Ranking minibinder variants against a bacterial phospholipid-binding protein

The target is a bacterial phospholipid-binding protein of the PBP family.

Target sequence: MRLDSSSFKDGSAIPGEFAFCVIDPANHARLSDNRNPHLRWSDAPAGTRSFALVCHDPDVPSRGDDVNQEGKTVPASLPRVDFFHWTLIDIPADLREIGAGEYSAGVTARGKPGPDSRNGARHGINDYTGWFAGDPDMCGDYFGYDGPCPPWNDAIAHRYIFTLYALDIERLPLSGAFTGAQVRAALVGHILAEASLTGIYSLNPTVRI

Starting minibinder sequence: QSKEEQAEAMKRFHQRMTKKYKAYMKRKAAKGGSKDDATDEEHKEALYYAAMYFLSQAMYEYFNQ

Modelled complex:
């Protein structure tokens, strides 16, 4: 099975329109269009009943001591943790393409609606849900895609790993505001094939991408 | 939500994150500023407020311009 995009090449920079934030010289970052990127796949195995898609960043700082501080850098050596940006499940077995911005676009206070989406597919909540949970105006279930906004002083570019799973079942046994961790657990024993596509992104002007 | 309601929500969000971030920075300075003296909870708070402060600024500017 193969996964590619017209939005970016594997191992290359994600364009700013697919990010939550872009570089702003005056304020370090500003919001962008926050569109899901284009995705296309081929060579799904016989017996595929559905697909699941997960986007995660494994490069999120485990500690915030130096994050986004003038005159400081988040070091490459800092231990990193996962951040889920997008989960989309029950993708129809006959689907081979997702258009740019087709499933998610823009920034919505308290989150975009879900889980139900286009073509009978369902969104999970992304990890912006946890980030906004403590704020009375921003708290809510953040369904769908919310794109990159890495620290503007990180010494490394972050990886945004899009993984598509071909599954032997039509629907995953998940409901409500399900998480990326719950999707990963529900995939166990159902995966016929997988493919990945990695984009890189940085808000640090000194980091080459 | 209307555009006006979203703009006001982002303004309140930014005001709260600014206050919390400044209060955190004051507590950190009062402890002598050493990262090695911080508890695990203080490290998690630092990550949260540093990320949310700058995100809230970007959101405020976008929805209030």
């Amino acid at each position: 099975m193969r996964l590619d995009s017209s939005s970016f090449k594997d191992g290359s920079a994600i364009p700013g329109e697919f990010a939550f934030c872009v570089i702003d010289p005056a304020n370090h970052a500003r919001l962008s269009d926050n569109r899901n990127p284009h995705l296309r796949w081929s060579d799904a195995p016989a017996g595929t009943r559905s697909f699941a898609l997960v986007c995660h960043d494994p490069d999120v700082p485990s500690r915030g001591d130096d994050v986004n501080q003038e005159g400081k850098t988040v070091p490459a050596s800092l231990p990193r943790v996962d951040f889920f940006h997008w989960t989309l499940i029950d993708i129809p077995a006959d689907l081979r393409e997702i258009g740019a911005g087709e499933y998610s676009a823009g920034v919505t206070a308290r989150g975009k609606p879900g889980p139900d989406s286009r073509n009978g597919a369902r969104h999970g909540i992304n990890d912006y849900t946890g980030w906004f949970a403590g704020d009375p105006d921003m708290c809510g279930d953040y369904f769908g895609y919310d794109g990159p906004c890495p620290p503007w002083n990180d010494a490394i570019a972050h990886r945004y790993i899009f993984t598509l799973y071909a599954l032997d079942i039509e629907r995953l046994p998940l409901s409500g505001a399900f998480t990326g961790a719950q999707v990963r657990a529900a995939l166990v024993g159902h995966i016929l094939a997988e493919a990945s596509l990695t984009g890189i992104y940085s808000l640090n002007p000194t980091v080459r991408i | 939500q209307s555009k006006e309601e979203q703009a006001e929500a982002m303004k309140r969000f930014h005001q709260r994150m600014t206050k919390k971030y400044k209060a955190y920075m004051k507590r950190k300075a009062a402890k002598g500023g050493s990262k090695d003296d911080a508890t695990d909870e203080e490290h998690k708070e630092a990550l949260y407020y540093a990320a949310m402060y700058f995100l809230s600024q970007a959101m405020y500017e976008y929805f209030n311009q």

All structures and binding outcomes here are computed predictions, not measurements.

The first candidate combines M10R with M59V and scores far below the starting design. Originally, the binder's Met10 in helix 1 rests against the target's Ala109 and Met138, while Met59 in helix 2 meets the target's Leu31, Phe132 and Met138. The variant cannot be placed reliably on the target. A charge beside this hydrophobic patch or a shorter side chain within it could be responsible. The starting sequence remains the working design.

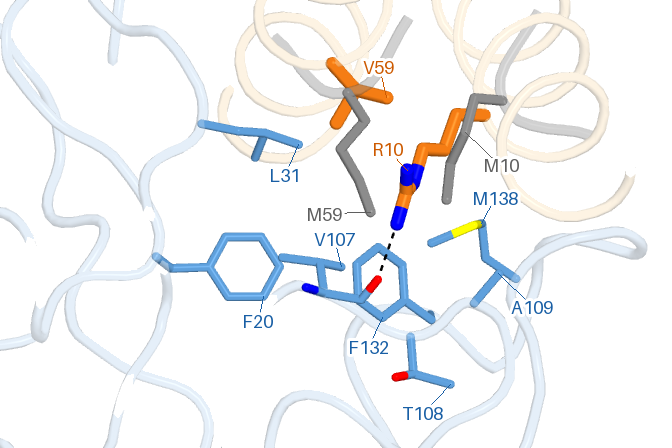
M10R and M59V near the target's Leu31, Ala109, Phe132 and Met138, with old side chains in gray, new ones in orange and target residues in blue. Dashes in these pictures mark polar contacts in a single prediction; a bond that most other predictions lack is treated as absent in the text.

With H14Q and E61K, the candidate scores about level with the working design. Neither histidine nor glutamine at binder position 14 touches the target consistently. At position 61, lysine hydrogen-bonds to the target's Asn27 just as glutamate does, suggesting that this neutral partner accepts either charge. Neither substitution is kept.

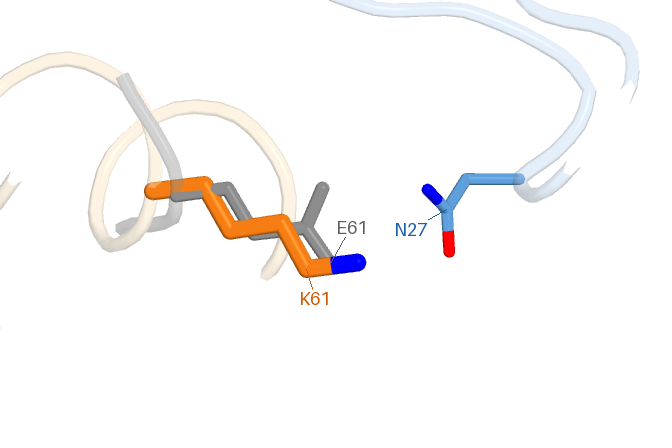
E61K beside the target's Asn27.

A58I, in helix 2, scores far above the working design. Alanine contacts the target's Arg30 and Leu31, whereas isoleucine contacts Leu31, and the binder's nearby Phe54 shifts from the target's Asn68 to Ala29. These contacts alone do not explain so large a gain, but the bigger hydrophobic side chain may fill the space beside Leu31 more completely. A58I joins the working design.

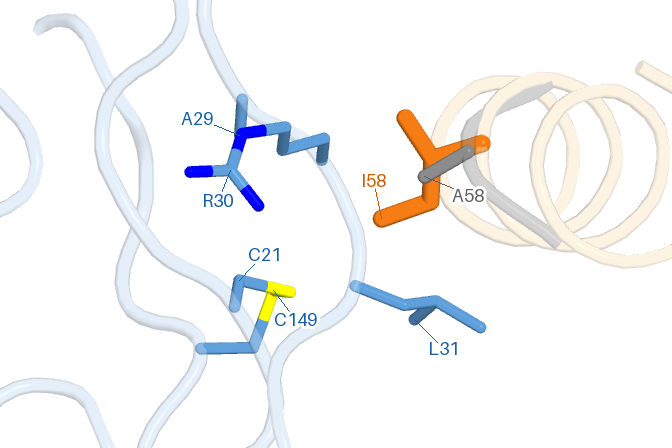
A58I among the target's Cys21, Ala29, Arg30, Leu31 and Cys149.

Pairing F13V with L47R gives a candidate that scores far below the working design. The binder's Phe13 lies against the target's Phe132, Asp135 and Met138, and its Leu47 against Pro61, Arg63, Gly64 and Trp131. No dependable binding arrangement emerges once both are replaced. Valine may leave a cavity where the ring was, and arginine may be repelled by the target's Arg63, but their effects cannot be separated. Both are discarded.

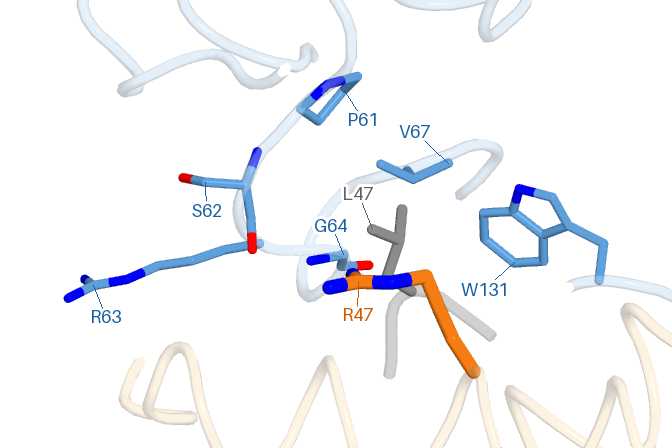
L47R, laid onto the earlier design's pose, near the target's Pro61, Arg63, Gly64 and Trp131.

F54N scores below the working design. In helix 2, the phenylalanine ring sits against the target's Ala29 and Trp152. Asparagine instead touches Asn68 and hydrogen-bonds to Trp152. The new bond apparently fails to repay the loss of a broad aromatic surface, perhaps because a polar group must give up bonds to water on entering an interface. Phe54 stays.

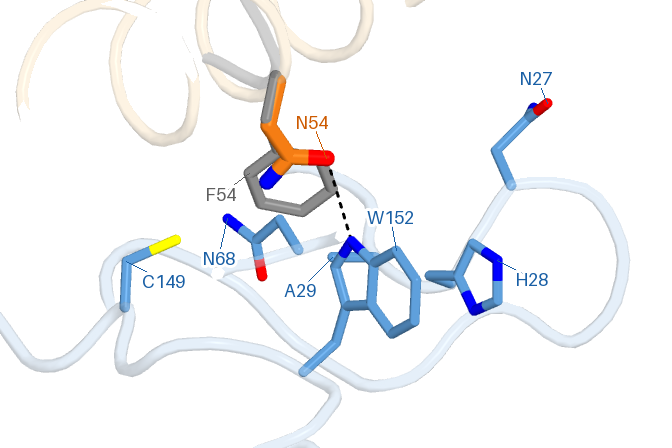
F54N with the target's Ala29, Asn68 and Trp152.

The candidate carrying E61A scores about the same as the working design. The glutamate only grazes the target's Asn27, and alanine makes no lasting contact. Together with the earlier lysine variant, this suggests that binder position 61 contributes little. The substitution is not adopted.

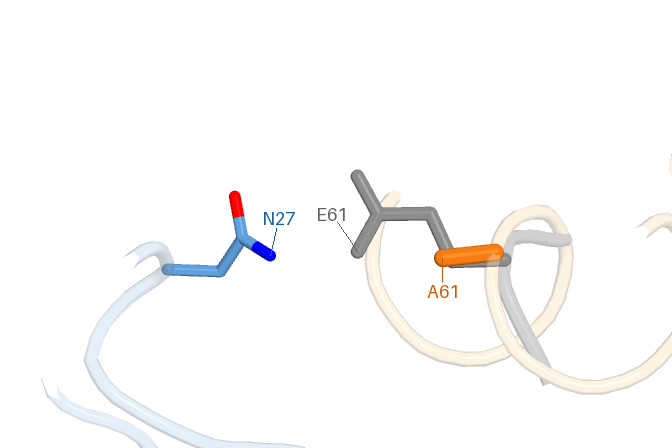
E61A next to the target's Asn27.

A9N and R16I, both in helix 1, together score far below the working design. The binder's Ala9 just brushes the target's Asp137, while Arg16 forms salt bridges with Asp135 and Asp137 and leans on Pro136. The variant's position on the target is too uncertain to assign contacts. Isoleucine cannot pair with this acidic loop, which is a plausible cause, although Asn9 may also contribute. Neither is carried forward.

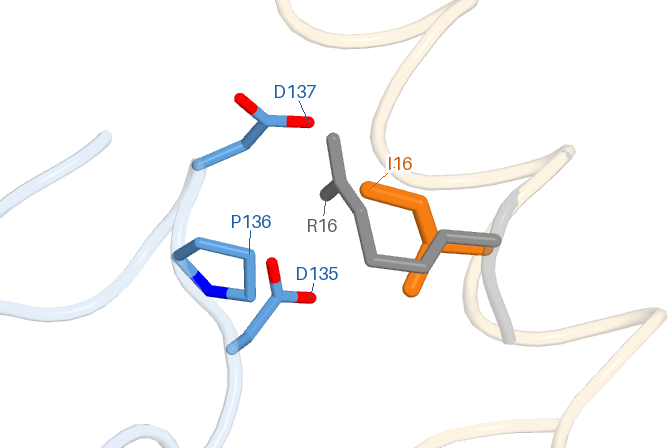
R16I by the target's Asp135, Pro136 and Asp137.

With A46I, the candidate scores below the working design. Both side chains at this helix 2 position touch the target's Gly64 and Asp65, so the added bulk finds no new partner. Elsewhere, the binder's Phe54 gains contact with the target's Asn68, and Gln6 loses its hydrogen bond to the backbone of the target's Ala109. That bond also disappears with E61A at no clear cost, so crowding of the polar loop seems the likelier explanation. Ala46 is retained.

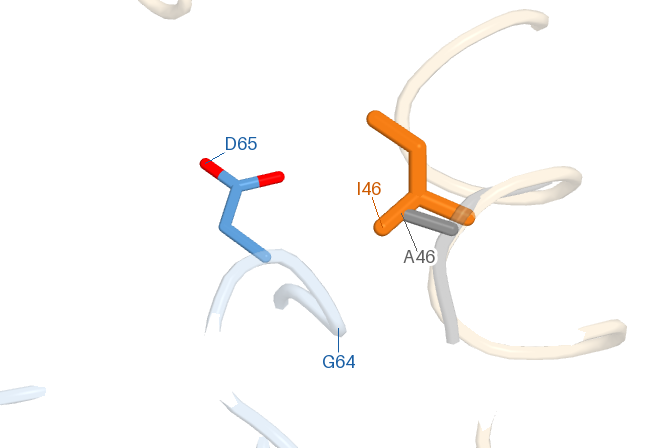
A46I facing the target's Gly64 and Asp65.

The combination of Y21Q and L47M scores below the working design. The binder's Tyr21, in helix 1, hydrogen-bonds to the target's Gln69, whereas the shorter glutamine holds no stable contact. Methionine at position 47 keeps leucine's contacts with the target's Pro61, Arg63 and Gly64 but loses Trp131. Either loss could account for the result, and both substitutions are set aside.

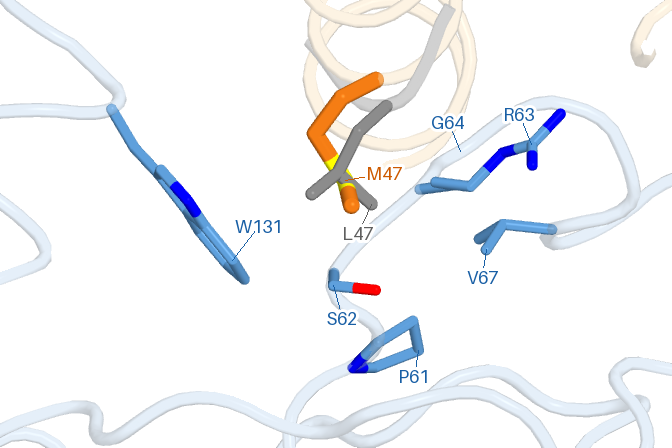
L47M amid the target's Pro61, Arg63, Gly64 and Trp131.

M10V with D40E scores above the working design. Valine keeps methionine's contact with the target's Met138 and gives up Ala109, while the binder's Phe63 gains contact with the target's Val107. Neither acidic residue at position 40, in helix 2, engages the target steadily in this comparison. A compact hydrophobic side chain appears sufficient at position 10, but the contacts do not reveal which substitution helps. Both enter the working design.

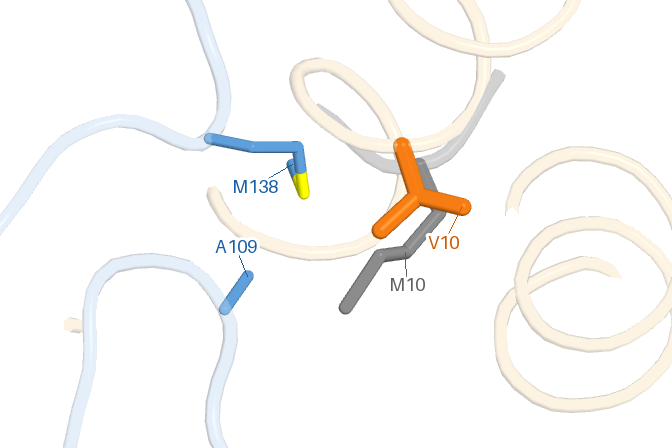
M10V alongside the target's Ala109 and Met138.

A candidate bearing H43K and A46E in helix 2 scores below the working design. The binder's His43 lies against the target's Arg63 and hydrogen-bonds to Asp65. Lysine loses these interactions and puts a positive charge near Arg63. Glutamate at position 46 trades alanine's fit against the target's Gly64 and Asp65 for a glancing contact with Asp65, itself negatively charged. The bond from the binder's Tyr21 to the target's Gln69 also disappears. Charge repulsion could contribute at either position, and the pair is dropped.

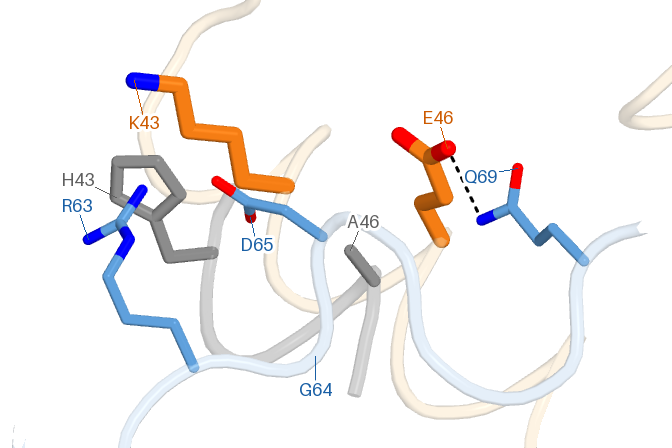
H43K and A46E near the target's Arg63, Gly64, Asp65 and Gln69.

Together, F54Y and I58V score below the working design. Tyrosine preserves the ring's contacts with the target's Ala29 and Trp152 and adds hydrogen bonds to the backbone of Asn27 and Ala29. Valine touches the target's Arg30 and Leu31, as isoleucine does in the current working design, while the binder's Leu55 loses contact with the target's Phe132. The smaller valine may fill its site less well, or the added hydroxyl may shift the helix. Neither substitution is kept.

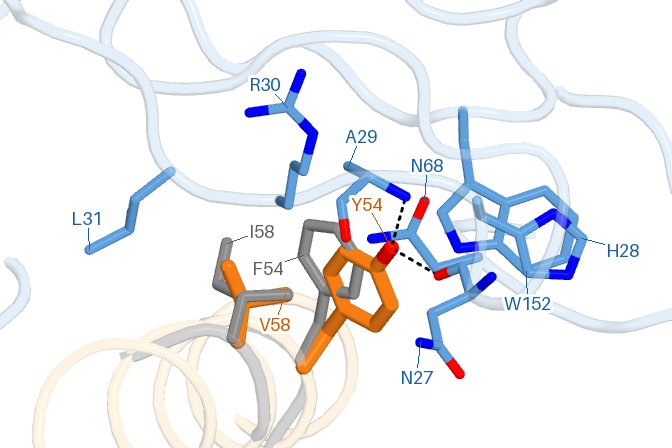
F54Y and I58V with the target's Asn27, Ala29, Arg30, Leu31 and Trp152.

A50N and A51T, neighbors in helix 2, score above the working design. The binder's Ala50 touches the target's Val67. Asparagine keeps that contact, hydrogen-bonds to the backbone of Gly64 and Asp65, and both touches and hydrogen-bonds to Gln69. Threonine at position 51 rests on the target's Trp131, as alanine does. The binder's His43 also gains a backbone-to-backbone hydrogen bond with the target's Gly64. An amide can both donate and accept hydrogen bonds, so it plausibly suits this loop, although neither substitution is tested alone. Both are carried forward.

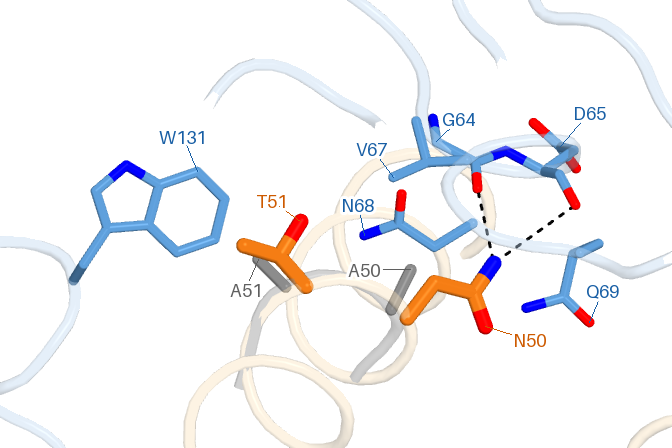
A50N and A51T beside the target's Gly64, Asp65, Val67, Gln69 and Trp131.

F54H scores roughly even with the working design. Phenylalanine here contacts the target's His28, Ala29, Asn68 and Trp152. Histidine retains Trp152 and hydrogen-bonds to the backbone of Asn27, while the binder's Leu55 gains contact with the target's Phe20 and Phe132. Compared with the asparagine result, this suggests that a flat ring against Trp152 is the useful feature. The working design keeps Phe54.

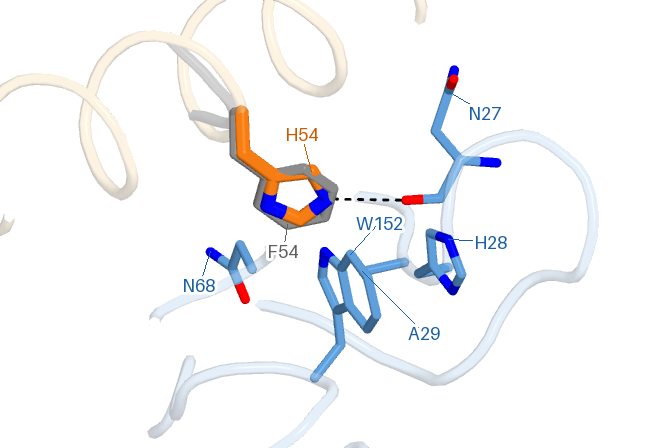
F54H among the target's Asn27, His28, Ala29, Asn68 and Trp152.

With M59L, the candidate scores on a par with the working design. Leucine maintains methionine's contacts with the target's Leu31 and Phe132 but no longer reaches Met138. A hydrophobic side chain of similar size seems to cover enough of this patch. Met59 remains.

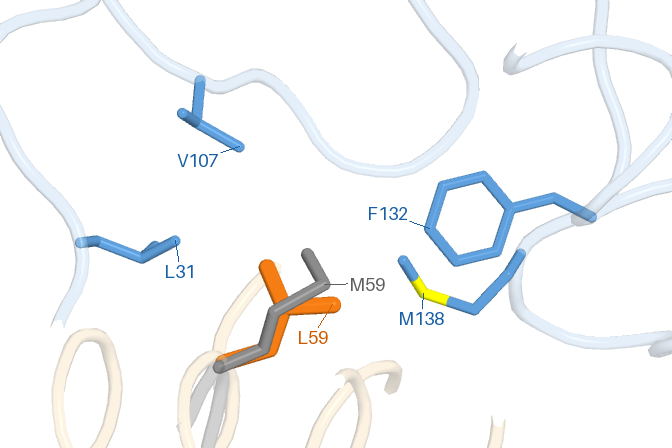
M59L near the target's Leu31, Val107, Phe132 and Met138.

The best design overall carries M10V, D40E, A50N, A51T and A58I. It scores far above the starting design, and its interface is predicted with confidence. In this model, the binder's Glu40 also forms a salt bridge with the target's Arg63.

Final sequence: QSKEEQAEAVKRFHQRMTKKYKAYMKRKAAKGGSKDDATEEEHKEALYYNTMYFLSQIMYEYFNQ

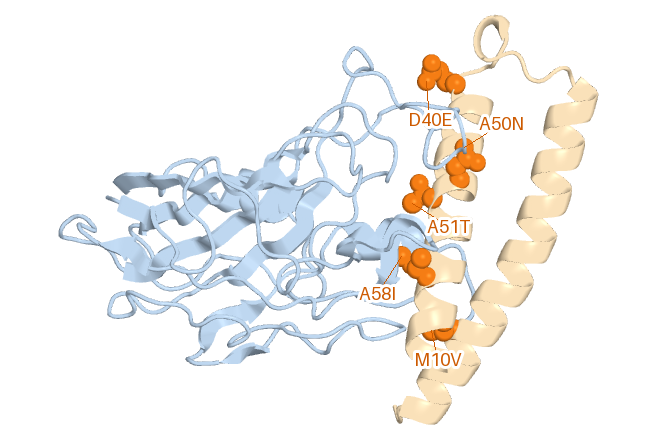
The whole final complex, with the target in pale blue, the binder in pale orange and side chains that differ from the start as orange spheres.

The predictions favor a binder with a hydrophobic center and well-matched polar groups around it. The clearest preferences are isoleucine at binder position 58, against the target's Leu31, and a ring such as phenylalanine or histidine at 54, against Trp152. The binder's Val10, Phe13 and Met59 cover the patch around the target's Phe132 and Met138, with leucine tolerated at 59, while Leu47, Thr51 and Met52 meet the target's Trp131.

At the edges, where the evidence comes from paired substitutions, the predictions favor binder Arg16 opposite the target's Asp135 and Asp137, and binder Tyr21, His43 and Asn50 hydrogen-bonding to the target loop from Gly64 to Gln69. Position 46 fares best kept small, whereas 14 and 61 appear permissive. The changes to avoid are those seen in lower-scoring candidates: positive charge at 10, 43 or 47, bulk or negative charge at 46, valine at 58 or 59, and loss of Arg16 or of the rings at 13, 21 and 54.